# Nanobody changes at the surface of a Burkholderiales rhodanese domain

A loop arginine, offering both a positive charge and a long aliphatic stem, was the most distinctive residue of this site on the target, a rhodanese domain-containing protein from Burkholderiales. All structures and effects on binding were computed, not measured.

Target sequence: MSTEQILSTASQRAQDGQLPYRGAVTPQEAFHLIQGNAAVKLVDVRTKAERDWVGMVQIPADQHLFVQWNLYPEGKSNPQFLEQLKEVAAPGDVLLFLCRSGVRSKHAAKLATENGYANCFDIVEGFEGNKDAAGHRKTVEGWCKAGLPWVGA

Starting nanobody sequence: QVQLVESGGGMVQPGGSLRLSCAASGFTFSIFSMSWVRRAPGKGPEWVSTIGPSPGFTSYADSVKGRFTISRDNAKNTLYLQMNSLKPEDTALYYCATWELIERGRLSHWGQGTQVTVSS

The predicted pose of the binder on its target:
Amino acid sequence: MSTEQILSTASQRAQDGQLPYRGAVTPQEAFHLIQGNAAVKLVDVRTKAERDWVGMVQIPADQHLFVQWNLYPEGKSNPQFLEQLKEVAAPGDVLLFLCRSGVRSKHAAKLATENGYANCFDIVEGFEGNKDAAGHRKTVEGWCKAGLPWVGA
Amino acid sequence: QVQLVESGGGMVQPGGSLRLSCAASGFTFSIFSMSWVRRAPGKGPEWVSTIGPSPGFTSYADSVKGRFTISRDNAKNTLYLQMNSLKPEDTALYYCATWELIERGRLSHWGQGTQVTVSS
């Protein structure tokens, strides 16, 4: 799986889904890009509480950014999201947005794209993925289900 | 060798229109995101607009939204910016740019720019 193949597939997903940003990648594709290229940054947009108590991806620190999309415990949107993103990411960076299950990451990718970040992708399925029929996460989809490096809390 | 050549700038009165073009060569244009960036005298670069490889993806700075339209013709390797309802504040050197991930890093190129001057 090459970088070119991943980017082509990611663009096709955006075209098919009419996404308002550069592309969408699977967790495995995201990890491949991160391993292969230092210009690629993962932006975890989960809350600090999620990072502290659920765990996080295990990738090089200089490629691992953290900017909350929502605030905890209130659950409201982070009004400083864009300002905080600008502190850690340059417009030319390749940004892969990750959340729990792939919803917040789409919103973050859209907002960043609307503000001059030309290479924004959401990581579909997120860190833990959606719940299965029994209410468990990490069982059907996501970074953890894909067997990619992560740590618990 | 990557080349981006802007054209179509000029002098125009407020309320007027211009269409900028950017001829691209030396890379596979159709798979790259392309942007317009402008630099007013004495100021740093200001992002104007981006278009993805897919025609359905475009974005605009608030200052130009509703007045400017970005487009591309992949068969001609050409990026366009249609600028309507021009204001004196739009006076700047306009560059087309790309910053896209490639196998060994990223492509980051700017053209030489085309001057747009909006004045009475």

Numbering is sequential along each chain, without an antibody scheme. The arginine, target R22, initially contacted all three binder CDRs, through I31, S33, P53 and E100. Each candidate was made from the best design so far, called the parent sequence.

## E103->D/R106->T

With E103->D/R106->T in the binder, affinity was predicted to fall. In the parent sequence, E103 had hydrogen-bonded to target T3, while R106 had bonded to the target's G92 backbone and formed a salt bridge with D93. The shorter replacements may not have reached these partners, but the candidate could not be placed reliably. It was dropped.

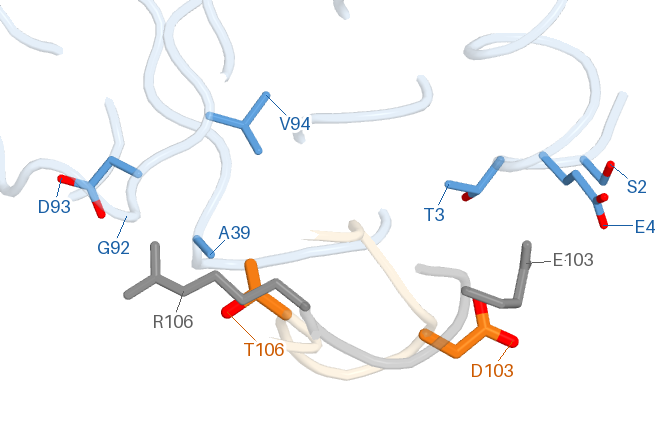
E103->D/R106->T near target T3, G92 and D93, with old side chains gray, new ones orange and target residues blue. In every panel, a dashed line is a polar contact in that particular model; the description keeps to bonds found in a majority of the models.

## S33->I/S35->M/L101->H

For S33->I/S35->M/L101->H, the predicted outcome was a large loss of affinity, and the parent sequence stood. Binder S33 had hydrogen-bonded to target R22, S35 had grazed target A118, and L101 had nestled among target T3, L7, L33, N37, V40 and V94. No dependable complex emerged, although a polar histidine plausibly suited that largely hydrophobic patch poorly.

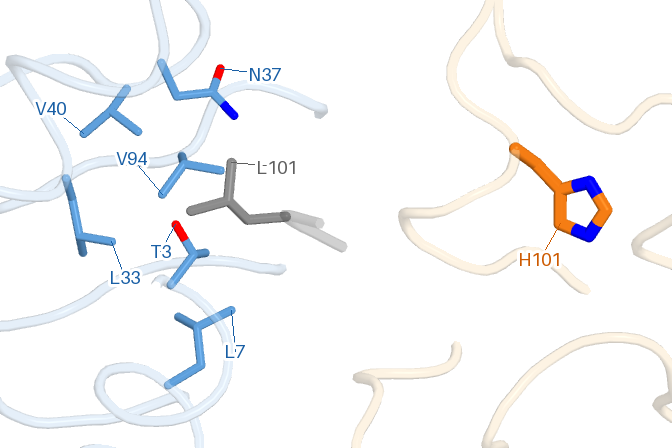
L101->H overlaid on the parent pose, with target L7, L33, V40 and V94.

## I31->V/S33->R/P53->L

Per the model, binding after I31->V/S33->R/P53->L weakened relative to the parent sequence, which was retained. All three original residues had touched target R22. A second arginine beside it may have caused repulsion, but the candidate's placement was too uncertain to tell.

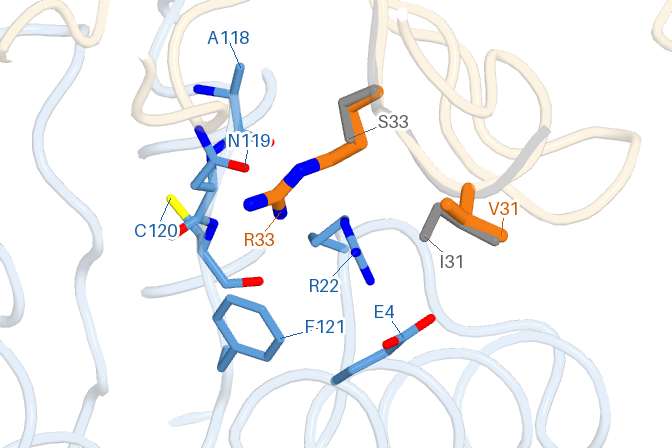
I31->V/S33->R overlaid on the parent pose, with target E4, R22 and A118.

## I31->L/R104->K

A binder carrying I31->L/R104->K was expected to gain affinity, and it became the parent sequence. In CDR1, L31 kept the backbone hydrogen bond to target R22 and added packing against target E4. Binder R104 had only brushed target N37, and K104 made no lasting contact. Leucine's reach toward the target helix seemed the likelier cause, though neither change was tested alone.

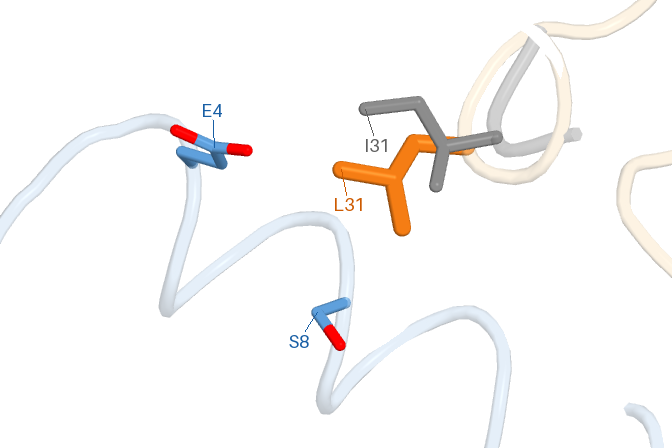
I31->L beside target E4 and S8.

## T28->K/P53->T/E100->Y

The prediction for T28->K/P53->T/E100->Y was a large loss of affinity, so the changes were discarded. Binder T28 had lacked a stable partner, whereas P53 had rested against target R22 and E100 had paired with its charge. Disturbing both contacts could explain the loss, but there was no trustworthy structure to confirm it.

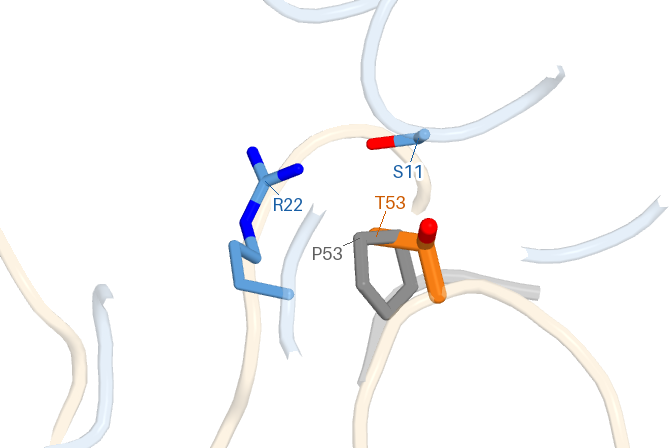
P53->T overlaid on the parent pose, with target S11 and R22.

## P53->T/I102->S

Modelled binding after P53->T/I102->S fell far below that of the parent sequence, which stayed. Binder P53 had lain against target R22, while I102 had only skimmed target T3 and N37. These modest contacts hardly explained the result, and the candidate had no settled orientation. Removing the proline may have loosened CDR2.

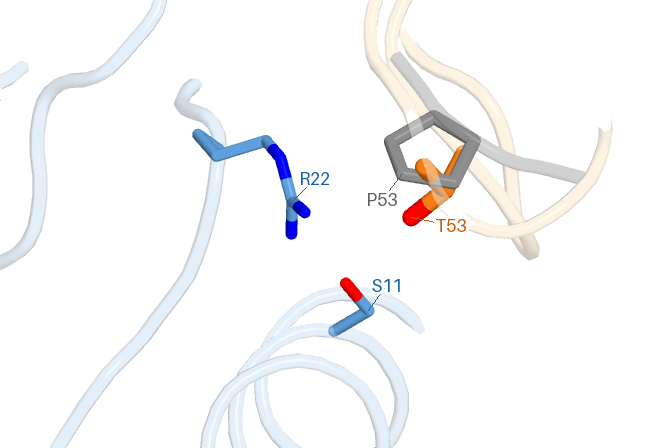
P53->T superimposed on the parent pose, near target S11 and R22.

## L101->Y/R106->W

With L101->Y/R106->W, affinity was predicted to fall sharply, and the candidate was set aside. Tyrosine was perhaps too large for the space binder L101 had filled near target L7 and V94. Tryptophan could not reproduce the salt bridge from binder R106 to target D93. Without a reliable complex, the cause remained an inference.

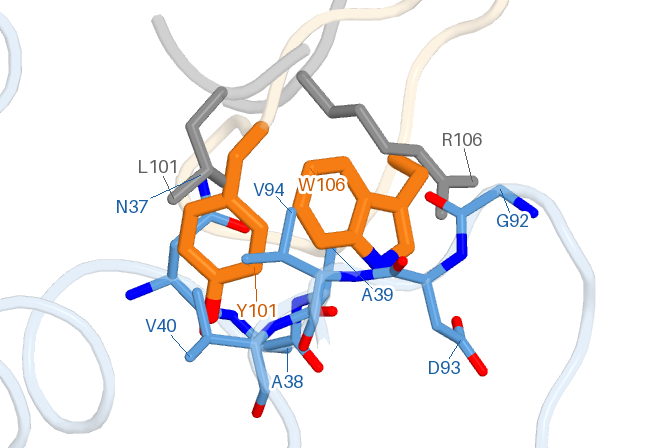
L101->Y/R106->W overlaid on the parent pose, with target N37, A39, D93 and V94.

## F32->Y/L101->I

For F32->Y/L101->I, the computed outcome was a gain of affinity, and both changes were carried forward. Binder Y32 lightly touched target R22, where F32 had made no regular contact. Binder I101 packed against only target L7 and V94, a narrower footprint than leucine's.

Elsewhere, binder S33 and R106 gained packing against target A118 and D93, respectively. Target R22 lost its bonds to binder S33 and E100, and binder W99 lost its backbone bond to target N119. This mixed exchange did not clearly explain the gain.

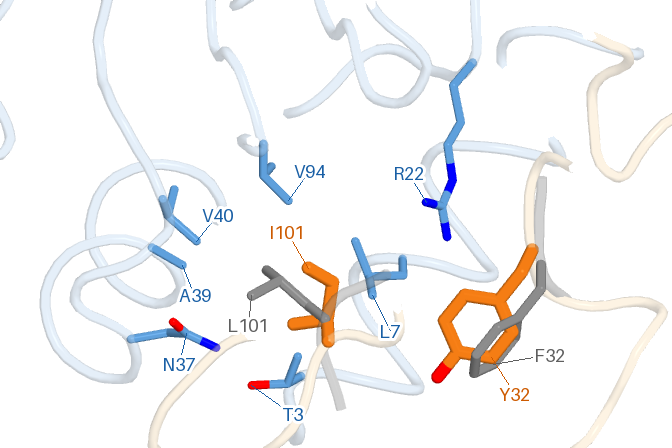
F32->Y/L101->I with target L7, R22 and V94.

## S33->P/G56->N/E100->I

According to the model, binding after S33->P/G56->N/E100->I strengthened, making this candidate the parent sequence. Binder S33 had hydrogen-bonded to the target's A118 backbone; P33 gave up that bond but packed against both A118 and R22. In CDR2, N56 bonded to the backbone of target L19 and Y21, where glycine had offered no side chain. Neither residue at binder position 100 held a steady contact.

Binder S59 also gained packing against target E114, while P53 and R106 lost theirs against target R22 and D93. The new hydrogen bonds and the proline's fit probably outweighed the losses, though their shares could not be separated.

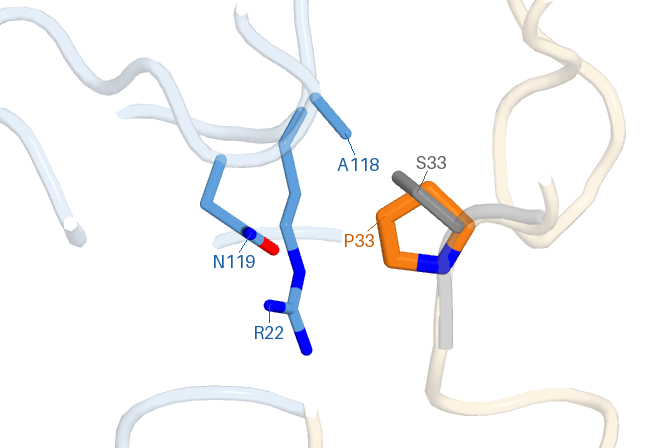
S33->P with target R22, A118 and N119.

## F57->Y/R106->A

A binder bearing F57->Y/R106->A was expected to bind far more weakly and was not kept. Binder Y57 preserved the ring's packing against target P20, Y21 and T113 and added a bond to the A118 backbone. However, binder A106 merely grazed target A39, giving up arginine's bonds to target G92 and D93. That missing polar anchor was a likely contributor.

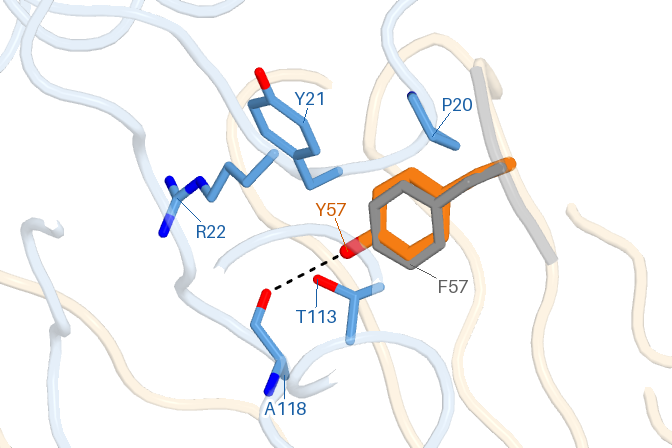
F57->Y with target P20, Y21, T113 and A118.

## G52->L/I102->T

The predicted outcome of G52->L/I102->T was essentially unchanged affinity, so the parent sequence remained. Unlike glycine, binder L52 packed against target P20, Y21 and T113, and T102 kept the backbone bond to target N37. Binder F57 and I101 gained contacts, but L31 lost packing against target E4 and L7, as did S54 against target Q15. The gains and losses may have cancelled.

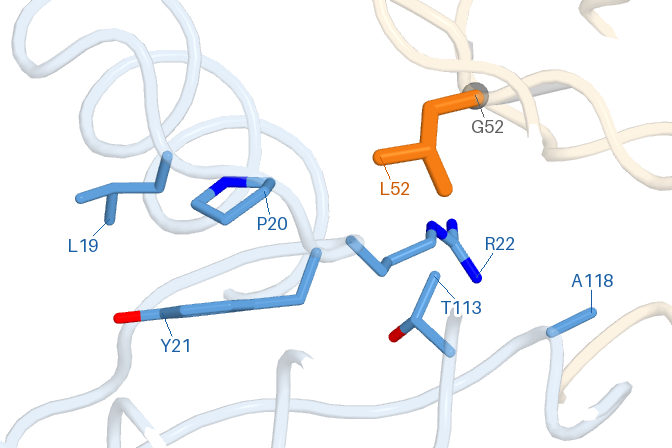
G52->L with target P20, Y21 and T113.

## G52->L/G105->T/R106->A

Per the model, binding after G52->L/G105->T/R106->A dropped steeply from that of the parent sequence, which was kept. Binder T105 retained glycine's backbone bond to target N37, but A106 again lost the bonds to target G92 and D93. Binder L52 now met target Y21 and R22, while N56 lost its hydrogen bonds and F57 its packing against target Y21. Both the missing arginine and crowding in CDR2 could have contributed.

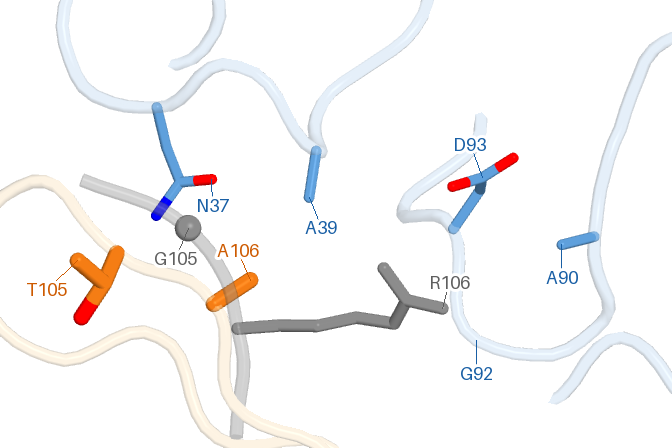
G105->T/R106->A with target N37, A39, G92 and D93.

## F57->I/I101->Y/G105->V

With F57->I/I101->Y/G105->V, affinity was predicted to fall greatly, and the candidate was dropped. The changes removed the binder's ring beside target P20 and Y21, put a bulky residue against target L7 and V94, and replaced a glycine whose backbone had bonded to target N37. Any of these might have hurt, and the binding geometry was unresolved.

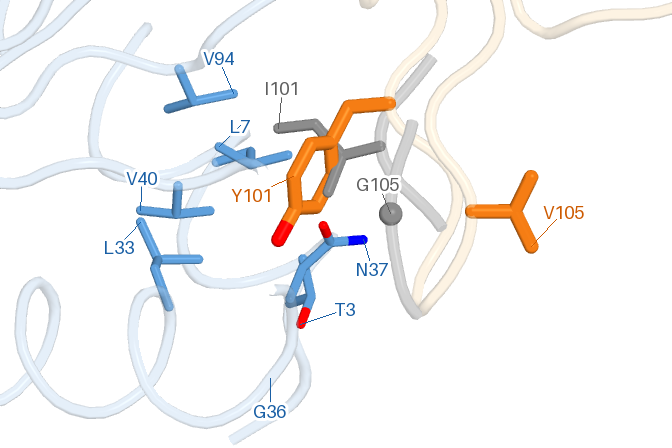
I101->Y/G105->V with target L7, N37 and V94.

## L31->I/F57->Y/I102->L

For L31->I/F57->Y/I102->L, the prediction was a loss of affinity, leaving the parent sequence in place. Binder I31 kept its contacts with target E4 and R22 but lost leucine's packing against L7 and S8. Binder L102 lost the backbone bond to target N37. Binder Y57 again bonded to the target's A118 backbone, which apparently did not compensate.

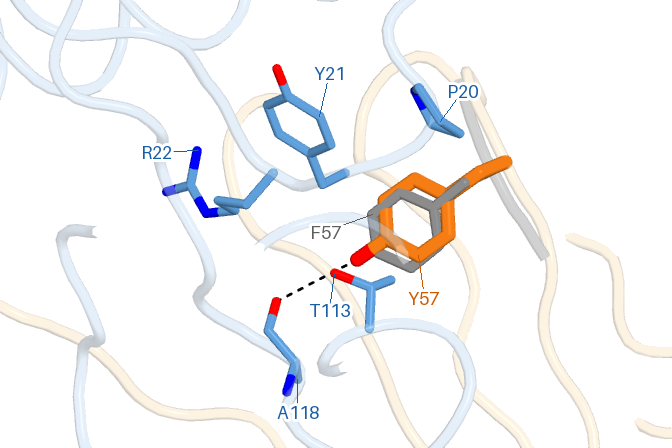
F57->Y beside target P20, Y21, R22, T113 and A118.

## L31->Q/P53->W/I101->A

Computed binding after L31->Q/P53->W/I101->A was far weaker than for the parent sequence, and the changes were discarded. Binder L31 and I101 had both leaned on target L7, and polar glutamine and small alanine probably eroded that hydrophobic contact. Tryptophan added bulk where binder P53 had just reached target S11. No credible pose was available to distinguish these effects.

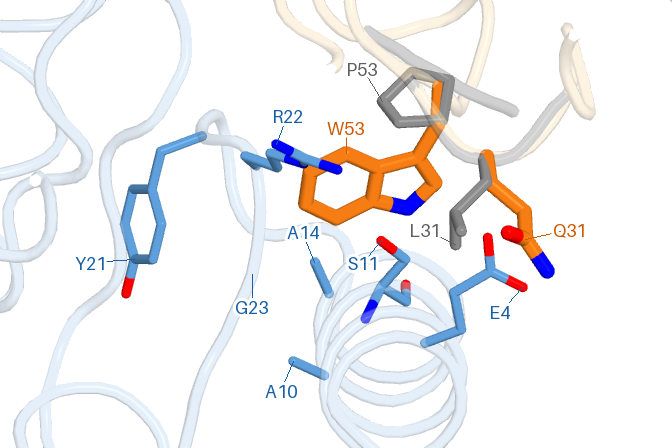
L31->Q/P53->W overlaid on the parent pose, with target E4, S11 and R22.

## I31->L/F32->Y/S33->P/G56->N/E100->I/L101->I/R104->K

The best design combined these changes. It had a confidently modelled interface and was predicted to bind far better than the starting nanobody.

Final sequence: QVQLVESGGGMVQPGGSLRLSCAASGFTFSLYPMSWVRRAPGKGPEWVSTIGPSPNFTSYADSVKGRFTISRDNAKNTLYLQMNSLKPEDTALYYCATWIIIEKGRLSHWGQGTQVTVSS

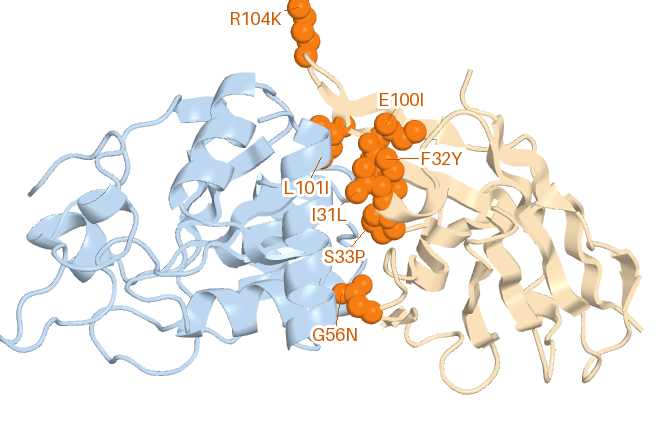
The whole final complex, with the target pale blue, the binder pale orange and side chains that differ from the start as orange spheres.

## What the predictions favored

The predictions favored surrounding target R22 with packing from binder Y32 and P33 and a backbone bond from L31; a salt bridge to it was dispensable. Medium aliphatic side chains suited the area around target L7, with binder L31 along the helix and I101 reaching target V94.

In CDR2, the favored residues were an asparagine at 56 to bond with the target's L19 and Y21 backbone, and a phenylalanine at 57 against target P20, Y21 and T113. In CDR3, they included an arginine at 106 for target G92 and D93, with backbone bonds from positions 102 and 105 to target N37. Binder W47, T50, S54, S59 and W99 also made contacts but were never varied.

The changes to avoid, by these predictions, were histidine, tyrosine or alanine at binder position 101 and the tested replacements of P53, F57 and R106. Each came with other changes, so its individual cost remained an inference.